Engineer: The target is a bacterial HTH ArsR-type domain-containing protein: MDPWVFERAARVIRVLGHPLRLRILESLEIGERNVADLQDELEANQAVISQQLAILRAEDVVAARRDGPRGYYRIIEPKVSHILDCIRQCDLPGRNDLIPLAGLAVLGAGVGDRSDGPDGPPGRRPHP

The starting binder is a nanobody: EVQLVESGGGLVQAGGSLRLSCVASGISIENRVIAWYRQPPGNERDWVATILGDRIGYADSVKGRFTVSRDNAKNTLYLQMNSLEPEDTATYYCWDLWNDIWGQGTLVTVSS

Predicted structure:
């Protein structure tokens, strides 16, 4: 496999490793959105949404176009659609979906945050 | 090979209607992000509508006038365009996000 493929895939995977960015991308699957649309839909601060969109755009995961004073965003990285489809079809346990085994409890991890990039706070979340 | 083929474009008077088709081959259009875009003459491509499963999104400029539907047996996406206006004049494209594939487009001209 071409090493460039692994480099690109790693960058895409890294960018998707953030819950708000995943929610933004899920919203963008159903059509183009501007910042106000995303702010309303995700109930998030405009500055935070704009920051996350800038991250996604810098990695060529989304593209922006201008329509008057507003910028509209769409997904341009096909891998995002595949990953979101996988997430929707996966039977992922929630925090409350733990199933005890005979006398043992298997806990879903209270996994600590991993910020994007290598300079997130130290402290590993072993999981689960 | 994945292909998308649009058809149904033509010349229509303002206030009229047209139904566009997007026939897909090499993929199922079921449970995929498939979209309609349009490119007015001399302008950038604009989003029109998107379907994913049972979810449909429309651009504000077409809400209430355009309707997307799907026929899974024919692997075909439709765009029903009603109350057409001269500003709807454009080449209409369908797009498959998953494969990043566009059709060749079909021209819609709305005359006053």
């Amino acid at each position: 496999m071409d090493p460039w493929v692994f480099e690109r895939a790693a960058r895409v995977i890294r960018v998707l490793g953030h819950p708000l960015r995943l929610r933004i991308l899920e919203s963008l699957e159903i059509g183009e959105r501007n910042v106000a649309d995303l702010q309303d839909e995700l109930e998030a601060n405009q500055a935070v949404i704009s920051q996350q969109l800038a991250i996604l755009r810098a990695e060529d995961v989304v593209a922006a176009r201008r329509d008057g004073p507003r910028g509209y965003y769409r997904i341009i990285e096909p891998k995002v659609s595949h990953i979101l489809d996988c997430i929707r079809q996966c039977d992922l346990p929630g925090r409350n979906d733990l199933i005890p085994l005979a006398g043992l409890a298997v806990l879903g991890a209270g996994v600590g945050d991993r910020s994007d990039g290598p300079d997130g706070p130290p402290g590993r979340r072993p999981h689960p | 090979e994945v292909q998308l083929v649009e058809s149904g474009g033509g010349l229509v008077q303002a206030g009229g209607s047209l139904r566009l088709s997007c026939v897909a081959s090499g993929i199922s259009i079921e449970n995929r992000v498939i979209a309609w875009y349009r490119q007015p003459p001399g302008n950038e491509r604009d989003w029109v509508a998107t379907i994913l499963g049972d979810r449909i999104g429309y651009a504000d400029s077409v809400k209430g006038r355009f309707t997307v539907s799907r026929d899974n047996a024919k692997n075909t996406l439709y765009l029903q365009m009603n109350s057409l206006e001269p500003e709807d004049t454009a080449t209409y494209y369908c797009w498959d996000l998953w494969n990043d594939i566009w059709g060749q487009g079909t021209l819609v001209t709305v005359s006053s």

Where do they meet?

Analyst: The site spans the target's helical residues Glu29 and Ile30, loop residues Gly31 and Glu32, strand residue Ile75, and a helix carrying Ser81, His82 and Asp85. The nanobody meets it with all three CDR loops and framework residues Tyr37 and Trp47. Numbering is sequential along each chain rather than by an antibody scheme. Every structure and binding effect here is computed, not observed.

Engineer: Take the best design so far as the reference. What's the verdict on valine in place of both Thr50 and Leu52 in the binder's CDR2?

Analyst: Unfavourable, with much weaker predicted binding. Thr50 rests against target Ile30 and Leu52 against target Glu29, but the variant has no reliable placement. One replacement removes a hydroxyl and the other shortens a side chain, and either could be responsible.

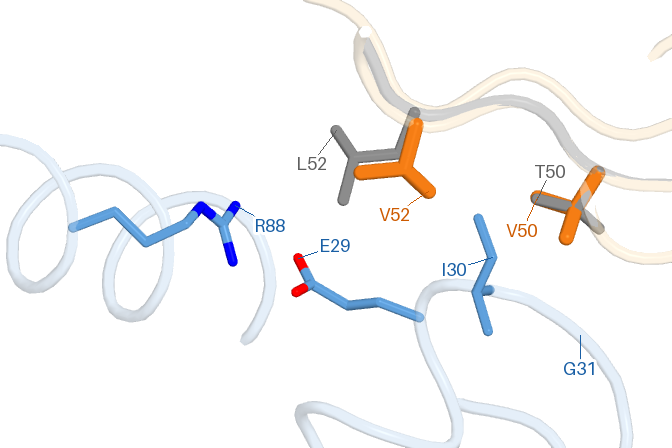
Valines at 50 and 52, overlaid on the earlier pose near target Glu29 and Ile30, with old side chains gray, new ones orange and target residues blue. Each close-up shows one of several predicted models, with close polar atoms joined by dashes; a bond that most other predictions lack is treated as absent in the text.

Engineer: How would histidine in place of Thr50 change engagement with the target?

Analyst: It greatly weakens predicted engagement, leaving no convincing pose. The space beside target Ile30 may be too tight for a ring.

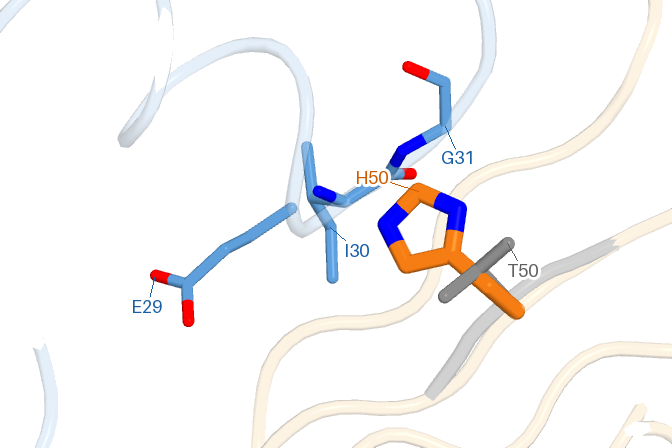
Histidine in place of Thr50, overlaid on the earlier pose near target Glu29, Ile30 and Gly31.

Engineer: Does serine in place of Thr50 hurt binding?

Analyst: No, it's predicted to help, and this becomes the reference. Serine still touches target Ile30, keeping the hydroxyl while shedding a methyl group, which may ease a tight fit. Binder Arg55 also comes near target Arg88, a pairing of like charges that wouldn't explain the gain.

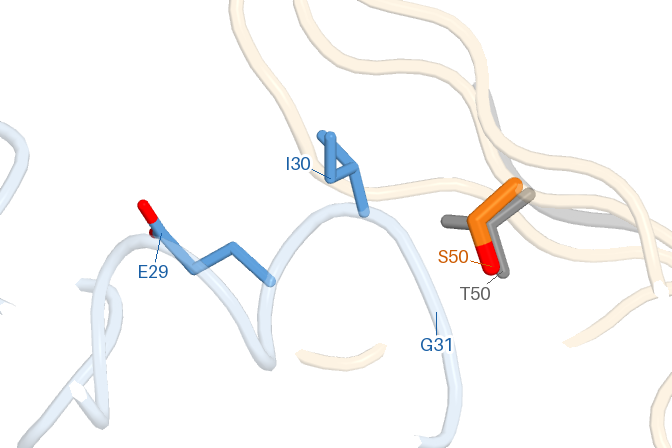
Serine in place of Thr50, beside target Glu29, Ile30 and Gly31.

Engineer: Could phenylalanine in place of Leu52 boost affinity?

Analyst: No, predicted binding falls sharply. Leucine lies against target Glu29, whereas the variant finds no dependable pose. Both side chains are hydrophobic, so the ring's size or shape is the likelier problem.

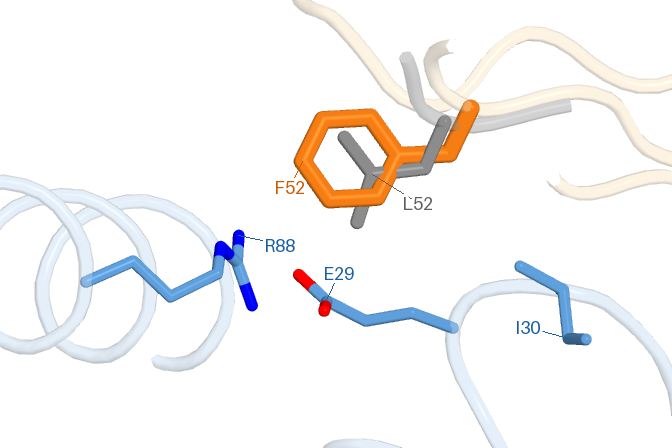
Phenylalanine in place of Leu52, with target Glu29, Ile30 and Arg88.

Engineer: What happens if we go with tyrosine in place of Leu52?

Analyst: Predicted binding gets much weaker, again with an uncertain pose. Tyrosine's hydroxyl could in principle hydrogen-bond to target Glu29, but it apparently can't make up for an ill-fitting ring.

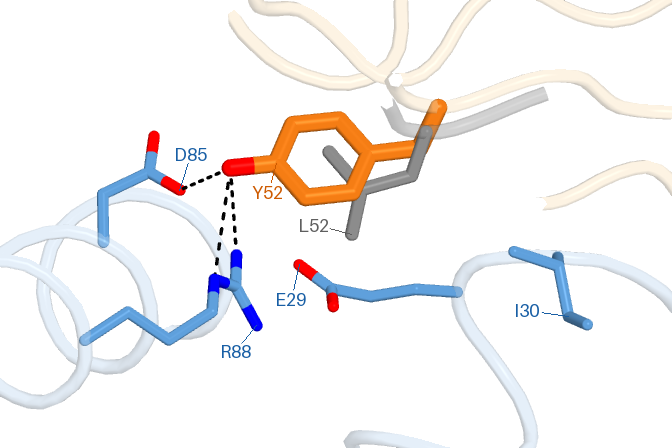
Tyrosine in place of Leu52, with target Glu29, Asp85 and Arg88.

Engineer: Where does the variant with glutamate in place of Leu52 stand?

Analyst: Behind the reference in predicted binding. Glutamate forms a salt bridge with target Arg88, and binder Arg55 gains one with target Glu29. However, leucine's packing on Glu29 gives way to a negative charge close to another, which probably costs more than the bridges return.

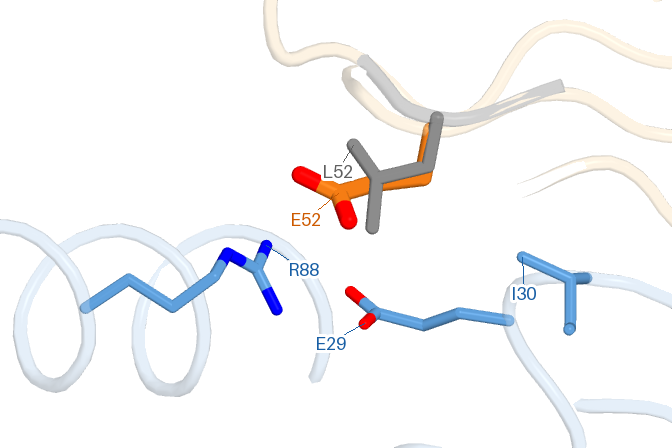
Glutamate in place of Leu52, with target Glu29, Ile30 and Arg88.

Engineer: What's the verdict on lysine in place of Leu52, together with tyrosine in place of Leu97 in CDR3?

Analyst: Strongly unfavourable in the prediction. In the reference, Leu52 contacts target Glu29, and Leu97 contacts target Ile75 and Ser81. The variant can't be placed with confidence. Lysine might suit Glu29 yet repel target Arg88, but the pair doesn't separate the two replacements' effects.

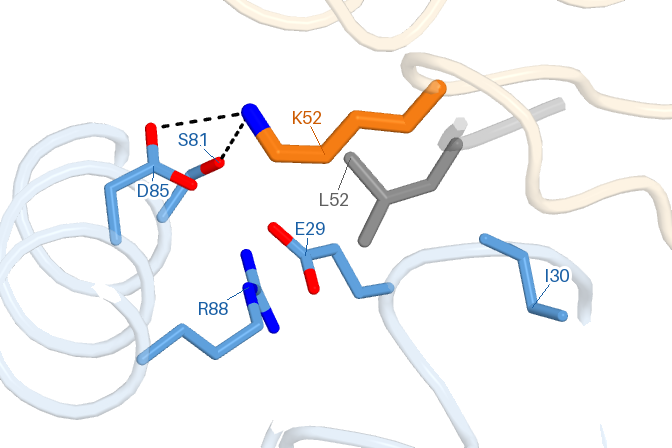
Lysine in place of Leu52, with target Glu29, Asp85 and Arg88.

Engineer: How would leucine in place of Ser50 change engagement?

Analyst: It weakens modelled engagement severely, and no trustworthy pose remains. Target Ile30 might seem to invite a hydrophobic partner, but leucine, like histidine, is probably too large here.

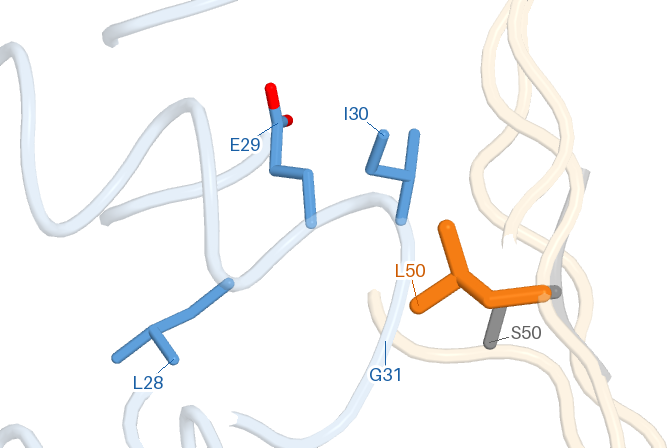
Leucine in place of Ser50, overlaid on the earlier pose near target Glu29, Ile30 and Gly31.

Engineer: Does glutamine in place of Trp95 in CDR3 hurt binding?

Analyst: Yes, it's predicted to hurt. Trp95 only grazes target Arg74 and Ile75, and glutamine makes no lasting contact. Elsewhere, binder Tyr37 loses its hydrogen bond to target Glu32, and binder Leu97 leaves Ile75. That suggests the tryptophan holds other interface residues in position.

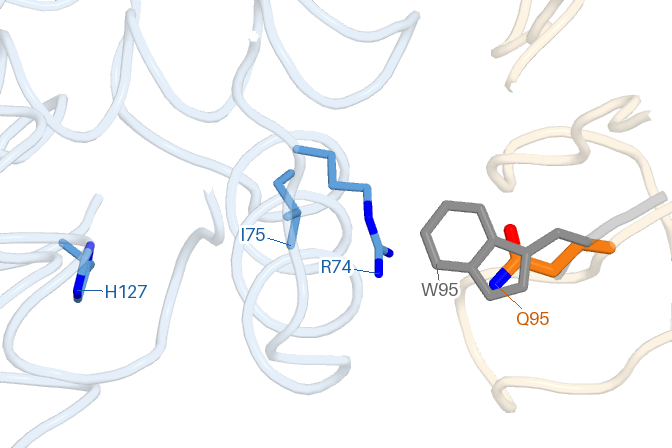
Glutamine in place of Trp95, with target Arg74 and Ile75.

Engineer: Could leucine in place of Trp98 in CDR3 boost affinity?

Analyst: No, it's expected to reduce binding greatly. Trp98 lies across target Ser81, His82 and Asp85, hydrogen-bonding to His82 through both backbone and side chain. Leucine offers less surface and no side-chain donor, which may be why the variant has no settled pose.

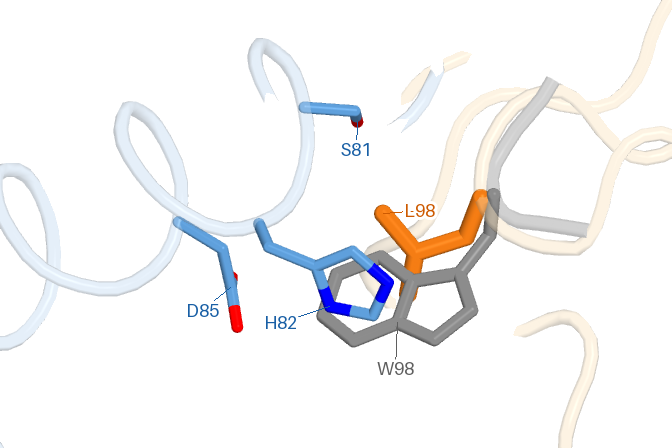
Leucine in place of Trp98, with target Ser81, His82 and Asp85.

Engineer: What happens with tyrosine in place of Arg55 in CDR2?

Analyst: Predicted binding gets weaker. Tyrosine keeps the contact with target Ile30 and removes the like-charge pairing with target Arg88. But it loses arginine's salt bridge to target Glu26 and hydrogen bond to that residue's backbone, which seem to matter more.

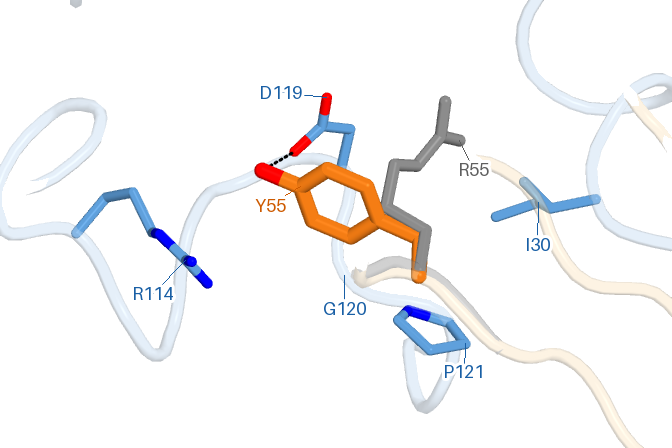
Tyrosine in place of Arg55, with the old binder overlaid on the new pose, near target Ile30, Arg114 and Asp119.

Engineer: Where do we stand with histidine in place of Arg32 in CDR1, plus asparagine in place of Gly53 in CDR2?

Analyst: Ahead in predicted binding, so both carry forward into a new reference. Arg32 only brushes target Asp85, and neither new residue touches the target consistently. Binder Asp100 gains contact with target Pro78. The effect may be indirect, through loop shape, and neither replacement can be credited alone.

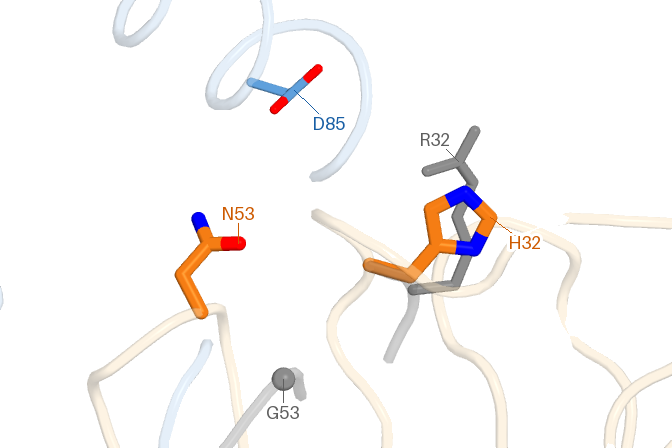
Histidine in place of Arg32 and asparagine in place of Gly53, with target Asp85.

Engineer: What's the verdict on phenylalanine in place of Ile56 in CDR2?

Analyst: Neutral. Predicted binding is about the same, so the reference keeps Ile56. Isoleucine has no persistent target contact and phenylalanine just skims target Ile30, presumably too little to matter.

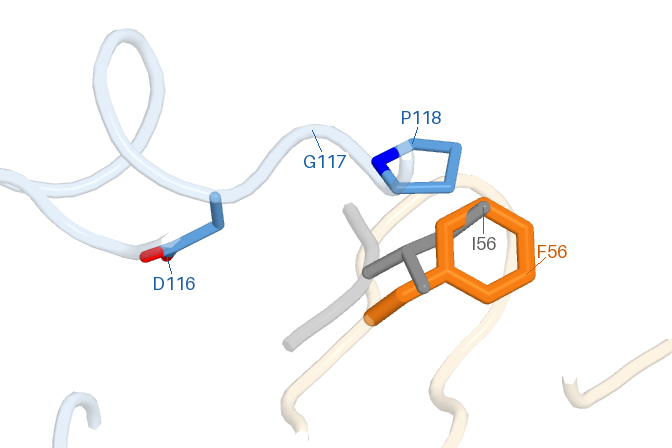
Phenylalanine in place of Ile56, with target Asp116, Gly117 and Pro118.

Engineer: How would tyrosine in place of Leu97, on its own, change engagement?

Analyst: It greatly weakens predicted engagement, with no credible pose. Leucine nestles against target Ile75 and Ser81, where a long, rigid ring may not fit. This replacement could therefore account for the earlier paired loss, leaving the effect of lysine at 52 unresolved.

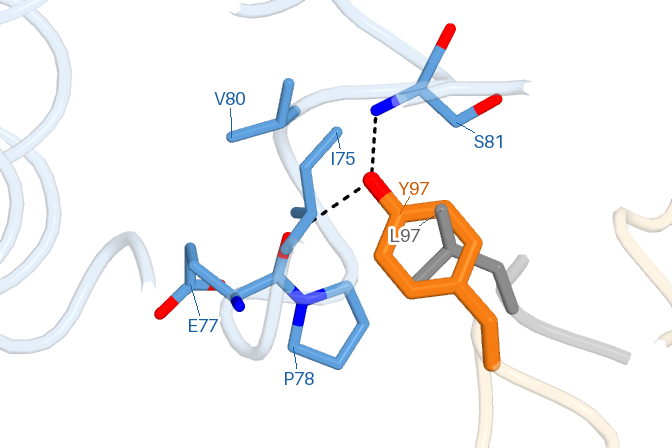
Tyrosine in place of Leu97, with target Ile75, Pro78 and Ser81.

Engineer: Does glutamate in place of Asn31 in CDR1 hurt binding?

Analyst: Yes, badly, in the prediction. Asn31 lightly touches target Asp85 and Gln89, while glutamate holds no contact and the pose shifts. Binder Trp98 gains a hydrogen bond to target Ser81, but binder Asp100 leaves target Pro78. Repulsion from Asp85 is a plausible cause.

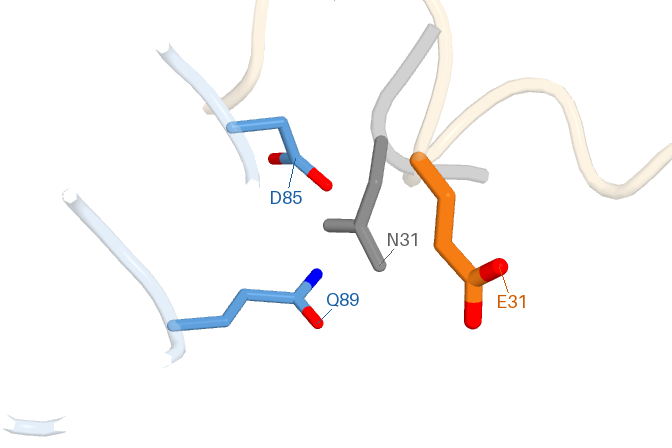
Glutamate in place of Asn31, with target Asp85 and Gln89.

Engineer: Could proline in place of Asp100 in CDR3 boost affinity?

Analyst: No, predicted binding drops. Proline still touches target Pro78, and binder Arg55 gains a salt bridge with target Glu29, so the contacts don't explain the loss. Proline may constrain the loop's backbone awkwardly.

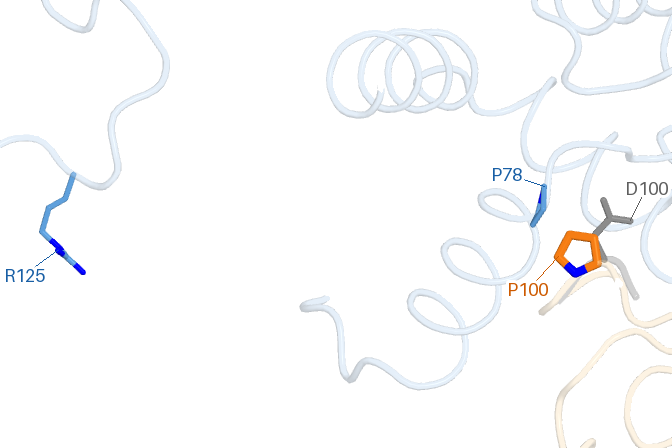
Proline in place of Asp100, with target Pro78 and Arg125.

Engineer: What happens with alanine in place of Val33 in CDR1?

Analyst: Predicted binding improves, making this the reference. Alanine keeps valine's contact with target Glu29. No new contact explains the gain, though a smaller side chain may leave the glutamate more room.

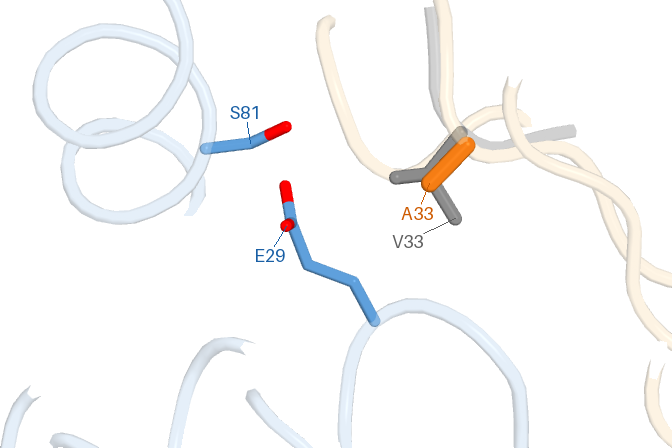
Alanine in place of Val33, with target Glu29 and Ser81.

Engineer: Where does the variant with tyrosine in place of Ser50 and lysine in place of Leu52 stand?

Analyst: Far behind the reference in predicted binding. Ser50 and Leu52 sit against target Ile30 and Glu29 respectively, and the variant has no reliable pose. Crowding at 50 would fit the histidine and leucine results, but neither replacement is isolated.

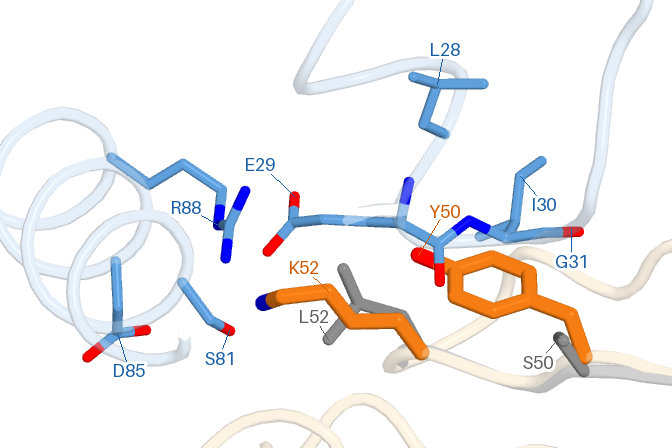
Tyrosine in place of Ser50 and lysine in place of Leu52, overlaid on the earlier pose near target Glu29, Ile30 and Arg88.

Engineer: Which design is best overall?

Analyst: The one carrying His32, Ala33, Ser50 and Asn53. Its modelled interface is confident, and it's predicted to bind far better than the start.

Its sequence is: EVQLVESGGGLVQAGGSLRLSCVASGISIENHAIAWYRQPPGNERDWVASILNDRIGYADSVKGRFTVSRDNAKNTLYLQMNSLEPEDTATYYCWDLWNDIWGQGTLVTVSS

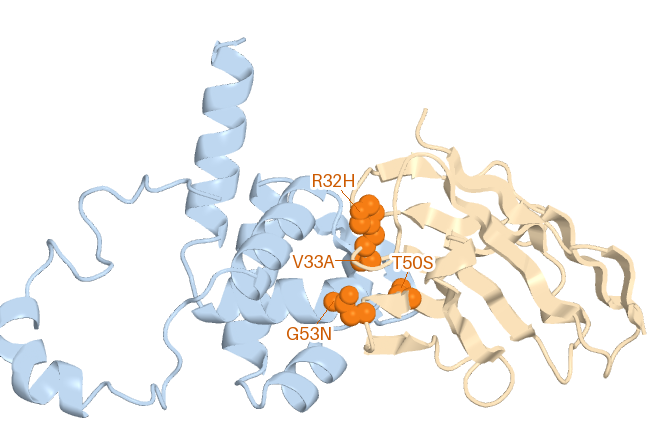
The final complex, with the target pale blue, the binder pale orange and side chains that differ from the start as orange spheres.

Engineer: So what does this target want from a binder?

Analyst: Against target Glu29 and Ile30, the predictions favour small binder side chains, alanine at 33 and serine at 50, alongside leucine at 52 and an Arg55 that reaches target Glu26. In CDR3, they favour Leu97 against target Ile75 and Ser81, Trp98 bonded to target His82, Asp100 beside target Pro78, and Trp95 as likely support. Framework Tyr37 and Trp47, never varied, cover the target's Gly31–Glu32 loop.

The predictions disfavour bulk at binder position 50, aromatic rings at 52 and 97, glutamate at 31 or 52, proline at 100, and giving up either CDR3 tryptophan. A close fit appears to count for more than an added salt bridge.